Side-chain replacements in a nanobody designed against a sigma factor

The target is an ECF-subfamily RNA polymerase sigma-70 factor from Bacillales.

Target sequence: MSYSTQIVELAIAGNKQAFEQLLKFESEKLYKIAFLHMRNKEDALDVLQEATYKAYTSIHQLKSPAFFSTWLVKILIRTAYKELERKKKMIQLPEETILFILESNQELDPSIDLSEALAFLNVDYRNVITL

Starting nanobody, numbered sequentially along the chain: EVQLQASGGGLVQAGGSLRLSCAASGSIYRPLGWAWYRQSPGKERELVAKSNSRSTNYADSVKGRFTISNDAAKNTVDLQMNSLKPEDTAVYYCNALVLLSPTNWLDTDDVWGQGTQVTVSS

Backbone model:
Amino acid sequence: MSYSTQIVELAIAGNKQAFEQLLKFESEKLYKIAFLHMRNKEDALDVLQEATYKAYTSIHQLKSPAFFSTWLVKILIRTAYKELERKKKMIQLPEETILFILESNQELDPSIDLSEALAFLNVDYRNVITL
Amino acid sequence: EVQLQASGGGLVQAGGSLRLSCAASGSIYRPLGWAWYRQSPGKERELVAKSNSRSTNYADSVKGRFTISNDAAKNTVDLQMNSLKPEDTAVYYCNALVLLSPTNWLDTDDVWGQGTQVTVSS
Repeated sequence: MSYSTQIVELAIAGNKQAFEQLLKFESEKLYKIAFLHMRNKEDALDVLQEATYKAYTSIHQLKSPAFFSTWLVKILIRTAYKELERKKKMIQLPEETILFILESNQELDPSIDLSEALAFLNVDYRNVITL
Repeated sequence: EVQLQASGGGLVQAGGSLRLSCAASGSIYRPLGWAWYRQSPGKERELVAKSNSRSTNYADSVKGRFTISNDAAKNTVDLQMNSLKPEDTAVYYCNALVLLSPTNWLDTDDVWGQGTQVTVSS
């Protein structure tokens, strides 16, 4: 991870550019997590976009900057669960994988290999925030 | 209700050492992460150290001098502070993210402890 909690503090205070920078650093991890749940690129990007919007509108509620990444991931997974429920699909990630993701500070488990799907990822986070 | 209690602050000469300790109480299934912050008068609070079961991170200003450690069984986190400098003078706060339920991993609490004063005299 290459950002300080000072950038998180700015985002909590409403700085849009700070929030965009945080998303840029988190984007690959968030996409991987969304894809693990949704199992296809289009649904994963939709979940990512919706989760990003929810995070932007609620970041002022974050109590601890140190746990921003976990907080953001919780929003993402909750968004993915709602979409899977709407599609009447079962959630299949093992509990230990979810706990690993929640405890992770920066990097995903190397056993999670989404290199093909990530190679095609093209996300403009400025457009997501302006929605 | 989860509560954090920090202790171990005080007055110490430059070059000395202190050990801060923070204990979590309440119904906790598992701690997910621990952090120490500090805040000097007139400055923004600063993350000093952060730890979970997989990684540890330090502010550049304390690397090599401070060591964070935790005991998940006791729900405690410590900050060992060596080679203290006057610049380390601050109120230190512990902060924890805890999982409250073994069956609902979204059931977490983000808790702050009371500050403890550390004063390093030259």

All structures and effects described here are computed predictions, and none has been checked by experiment.

The first mutant is G33F in the binder's CDR1, where the glycine only grazes target Phe67. It is a far poorer predicted binder than the starting design, which remains the incumbent. No reliable bound pose emerges, perhaps because a phenyl ring cannot fit where glycine has only a hydrogen.

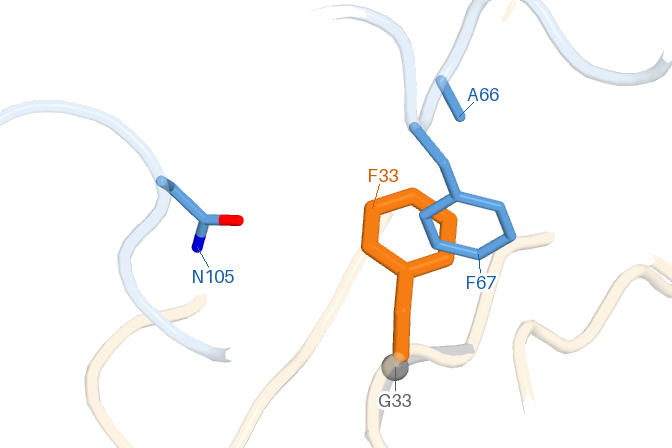
G33F is overlaid on the incumbent's pose, with the old residue in gray, the new one in orange and target Ala66, Phe67 and Asn105 in blue. In every panel, a dashed line is a polar contact in that particular model; the discussion ignores those that don't recur across predictions.

R30I replaces a CDR1 arginine that lightly touches target Leu99 and Glu103. This is predicted to weaken binding greatly, and the complex cannot be modelled with confidence. Isoleucine may forfeit a useful attraction to the glutamate, though such slight contacts hardly explain the size of the loss.

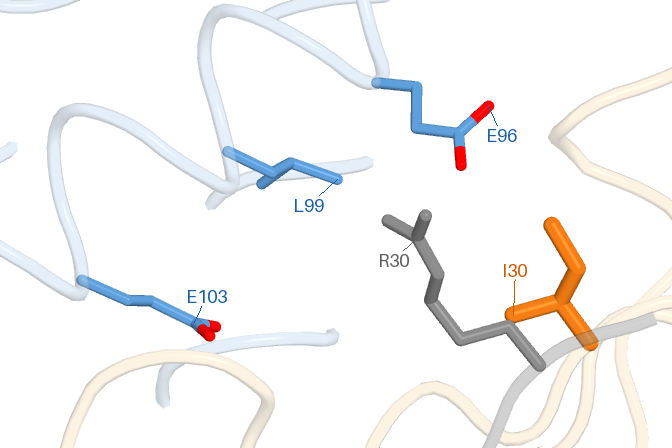
R30I is shown with target Glu96, Leu99 and Glu103.

D110R changes a CDR3 aspartate that rests against target Lys63 and Ser64 and hydrogen-bonds to the Ser64 backbone. The replacement is predicted to be strongly deleterious. No convincing complex forms, plausibly because arginine is much longer, cannot accept that hydrogen bond and brings positive charge beside a lysine.

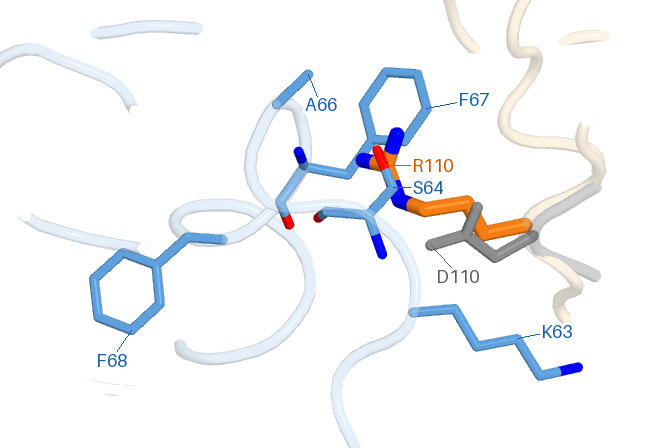
D110R is overlaid on the incumbent's pose near target Lys63, Ser64 and Phe67.

In CDR2, S53N replaces a serine that hydrogen-bonds to target Glu103. This mutant is expected to be a stronger binder and becomes the incumbent. Asn53 keeps the hydrogen bond and also lies against the glutamate, so the larger polar side chain probably adds contact without sacrificing the existing interaction.

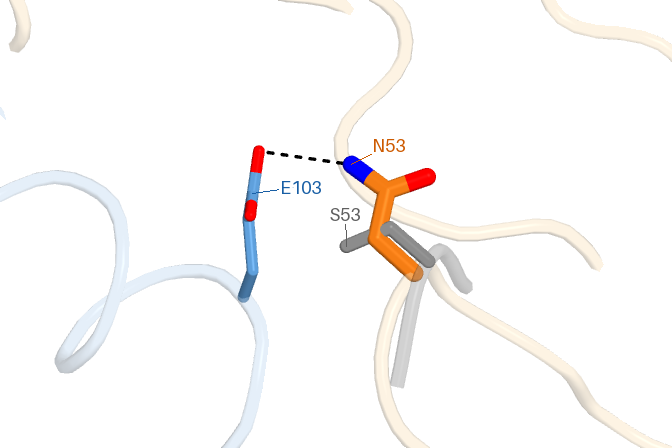
S53N is shown beside target Glu103.

D110E lengthens the binder's aspartate, which in the new incumbent touches target Lys63 and bonds to the Ser64 backbone. It is predicted to impair binding and is dropped. Glu110 contacts both target residues and hydrogen-bonds to both backbones. Binder Lys50 gains a salt bridge to target Glu107 and binder Trp105 reaches target Arg78, but binder Asn95 loses contact with target Phe67. The extra methylene may nudge the interface out of its better fit despite the added bonds.

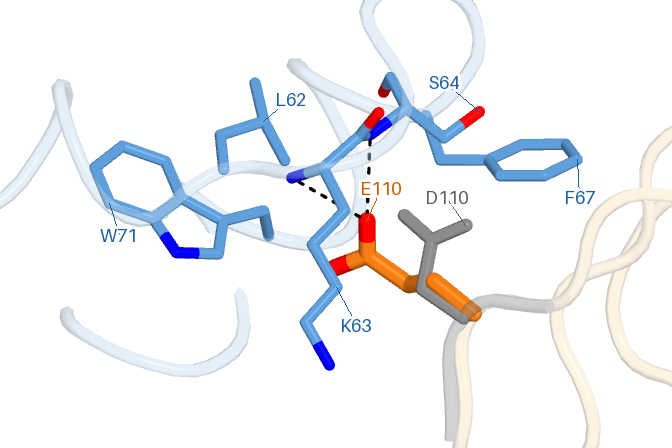
D110E is shown with target Lys63, Ser64, Phe67 and Trp71.

D110Q puts a neutral amide in place of the same aspartate, next to target Lys63 and Ser64. The result is a much poorer predicted binder, with no dependable pose. Glutamine is about as long as glutamate yet fares worse, which suggests that negative charge matters here.

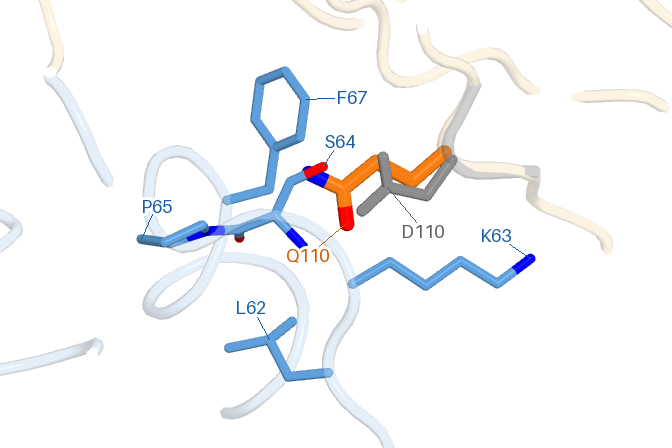
D110Q is overlaid on the incumbent's pose near target Lys63, Ser64 and Pro65.

G33A adds a methyl group to the binder glycine that skims target Phe67. Binding is predicted to weaken sharply, and the nanobody's placement becomes uncertain. Since alanine shares the fate of phenylalanine, the site may have no spare room or may need glycine's backbone flexibility.

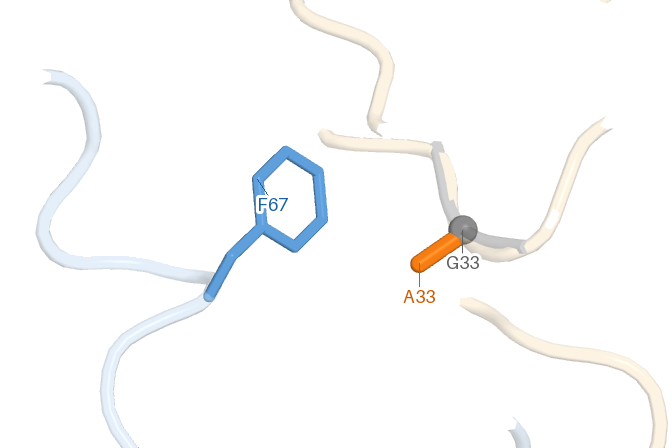
G33A is overlaid on the incumbent's pose beside target Phe67.

G33D places a short acid at that same marginal contact with target Phe67. This too is predicted to be highly deleterious and yields no trustworthy complex. The cost of burying a charge could compound the loss of glycine.

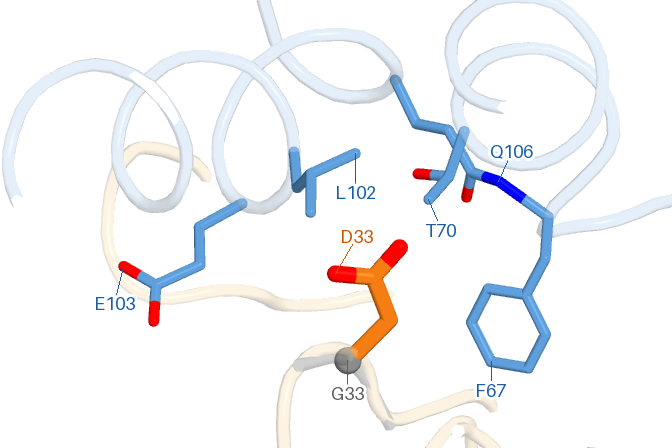
G33D is overlaid on the incumbent's pose among target Phe67, Thr70, Leu102 and Glu103.

D109Y exchanges a CDR3 aspartate that just brushes target Lys63 for an aromatic residue. The mutant is expected to be a far weaker binder. Tyr109 finds no lasting contact with the target. The aspartate may shape the loop or attract the lysine from a distance, but the contacts leave the cause open.

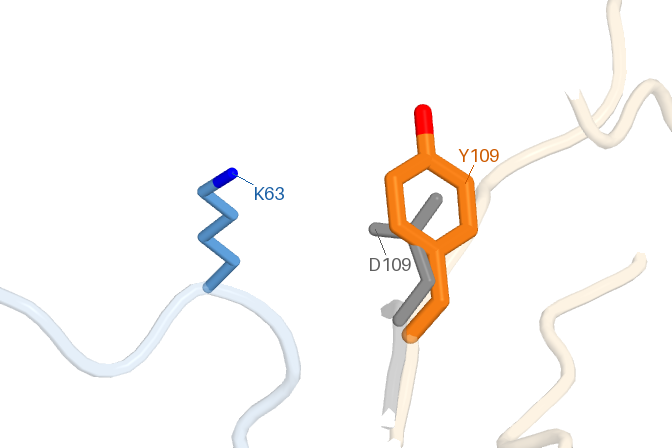
D109Y is shown with target Lys63.

N104D turns a CDR3 asparagine with no consistent target contact into an acid. It is predicted to improve binding and joins S53N in the incumbent. Asp104 makes no steady contact either, but its neighbour Trp105 leaves target Ile77 and Tyr81 and meets target Glu95, while binder Leu47 gains contact with target Ala66. The benefit therefore seems indirect, possibly through a change in how the loop sits.

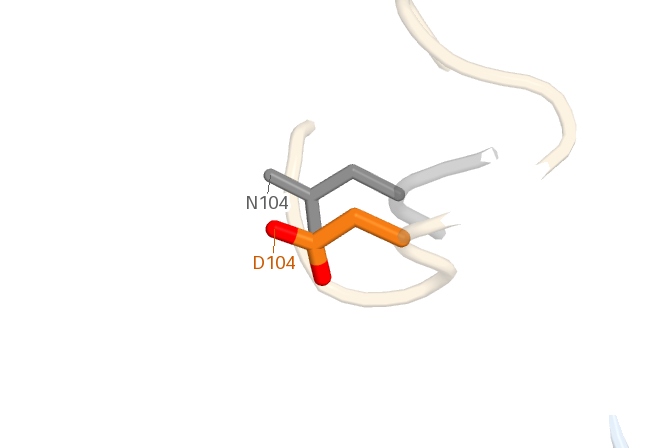
N104D is shown with no target residue close enough to draw.

D110E is now tried alongside Asp104, again replacing the aspartate that meets target Lys63 and the Ser64 backbone. Once more the mutant is a poorer predicted binder. Glu110 bonds to both backbones and to the serine side chain, and binder Lys50 bonds to the backbone of target Ala66. However, binder Tyr37 and Asn95 lose their packing against target Pro65 and Phe67, respectively. The repeated loss at Phe67 supports the idea that the longer acid disturbs the fit along this target loop.

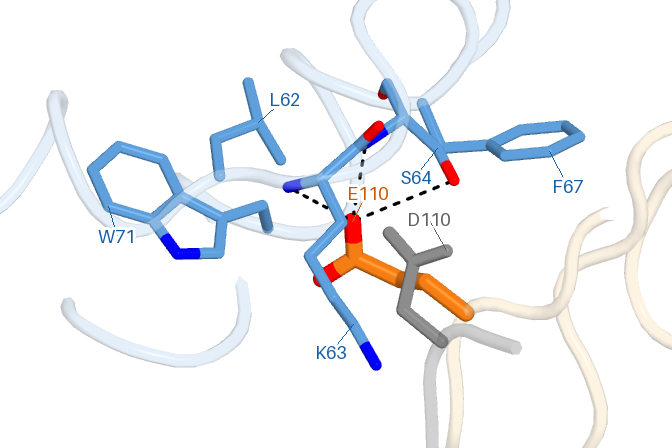
D110E in the Asp104 background is shown with target Lys63, Ser64 and Phe67.

L106M alters a CDR3 leucine that lies across target Lys74, Ile77, Arg78 and Tyr81 and bonds to Lys74 through its own backbone. The replacement is predicted to be neutral, so leucine stays. Met106 keeps the bond and the contacts with Lys74 and Arg78 but gives up Ile77 and Tyr81. Binder Trp105 trades target Glu95 for Lys74 and Ile77, binder Thr108 stops packing against that lysine, and binder Lys50 gains a bond to the target Ala66 backbone. These gains and losses may roughly cancel.

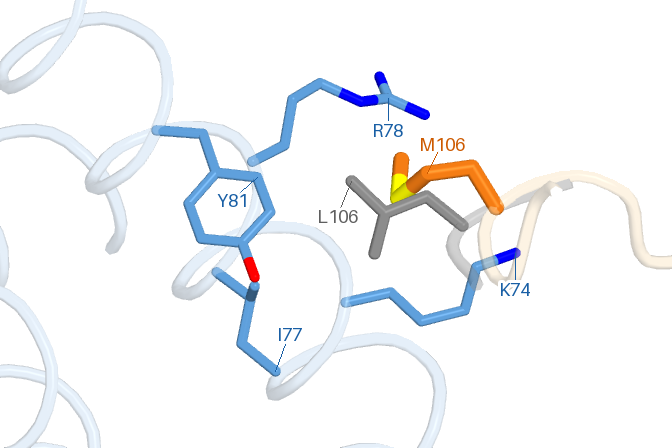
L106M is shown against target Lys74, Ile77, Arg78 and Tyr81.

D110G removes the binder side chain that engages target Lys63 and the Ser64 backbone. It is predicted to impair binding severely, leaving no well-defined pose. Excess length cannot be the problem here, so the lost carboxylate is a likely cause, perhaps together with a looser loop.

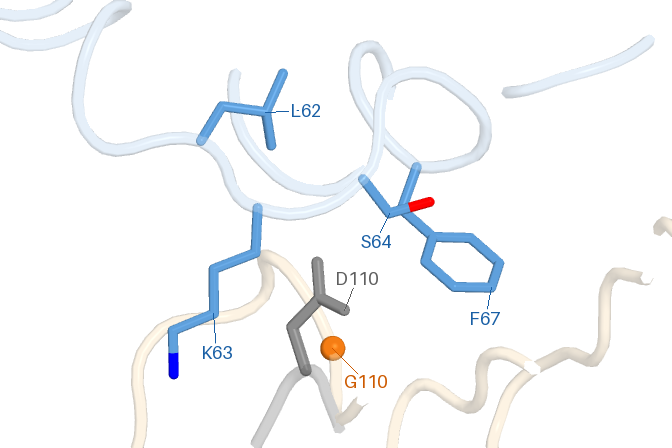
D110G is overlaid on the incumbent's pose near target Leu62, Lys63, Ser64 and Phe67.

N52Y replaces the CDR2 asparagine that hydrogen-bonds to the backbone of target Glu103. A much weaker binder is expected, and no credible docking arrangement appears. Tyrosine is probably too bulky to reproduce the small amide's close approach to the target main chain.

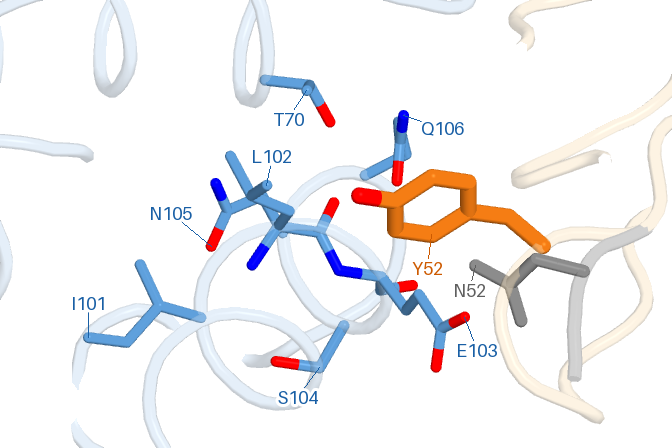
N52Y is overlaid on the incumbent's pose near target Thr70, Leu102, Glu103 and Asn105.

W105L shrinks a CDR3 tryptophan that sits against target Glu95, Ile98 and Leu99. This is predicted to be beneficial, and the mutant becomes the incumbent. Leu105 retains the contacts with Glu95 and Ile98 and loses Leu99, while binder Tyr29 gains a hydrogen bond to target Glu95. The smaller hydrophobic side chain may leave CDR1 room to reach this helix.

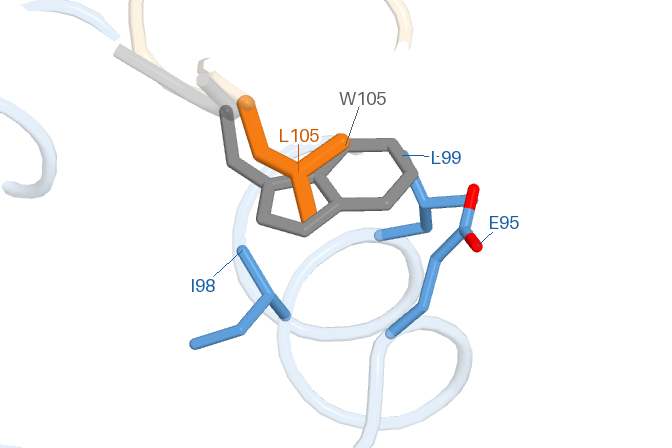
W105L is shown with target Glu95, Ile98 and Leu99.

The best design combines S53N, N104D and W105L, and it is a far better predicted binder than the starting nanobody.

Final sequence: EVQLQASGGGLVQAGGSLRLSCAASGSIYRPLGWAWYRQSPGKERELVAKSNNRSTNYADSVKGRFTISNDAAKNTVDLQMNSLKPEDTAVYYCNALVLLSPTDLLDTDDVWGQGTQVTVSS

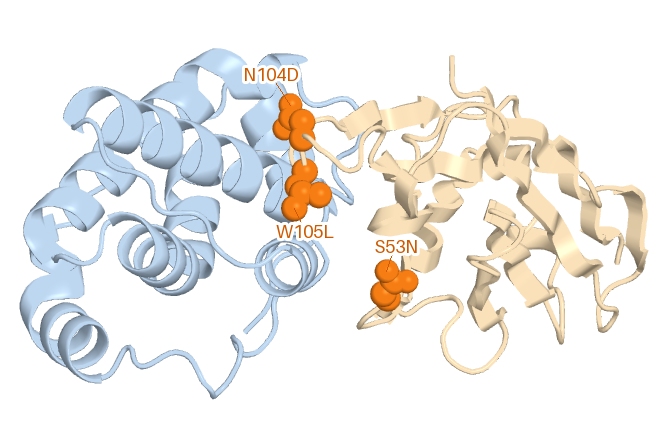
The final complex is shown with the target in pale blue, the binder in pale orange and the side chains changed by S53N, N104D and W105L as orange spheres.

Around target Glu103, the predictions favor compact hydrogen-bonding residues and a nearby positive charge. Binder Asn52 bonds to its backbone and Asn53 to its side chain, while binder Arg30 forms a salt bridge with it in the final model. Against the target helices they favor medium-sized hydrophobic side chains in CDR3: leucine over tryptophan at 105, and leucine or methionine at 106. Binder Tyr29 and Thr108 add hydrogen bonds to target Glu95 and Lys74, and aspartate is preferred to asparagine at binder position 104 despite making no steady contact.

The target loop from Lys63 to Phe67 is best matched by a short acid at binder position 110, supported by binder Tyr37, Asn95, Leu97 and Trp112. Framework residues Arg45 and Leu47 also meet target Glu9 and Thr5, although none of these supporting positions is varied here. On the binder, the predictions argue against adding a side chain at Gly33, placing a bulky ring at 52 or 109, swapping Arg30 for a hydrophobic residue, or changing the length or charge of Asp110, even when a replacement brings extra hydrogen bonds.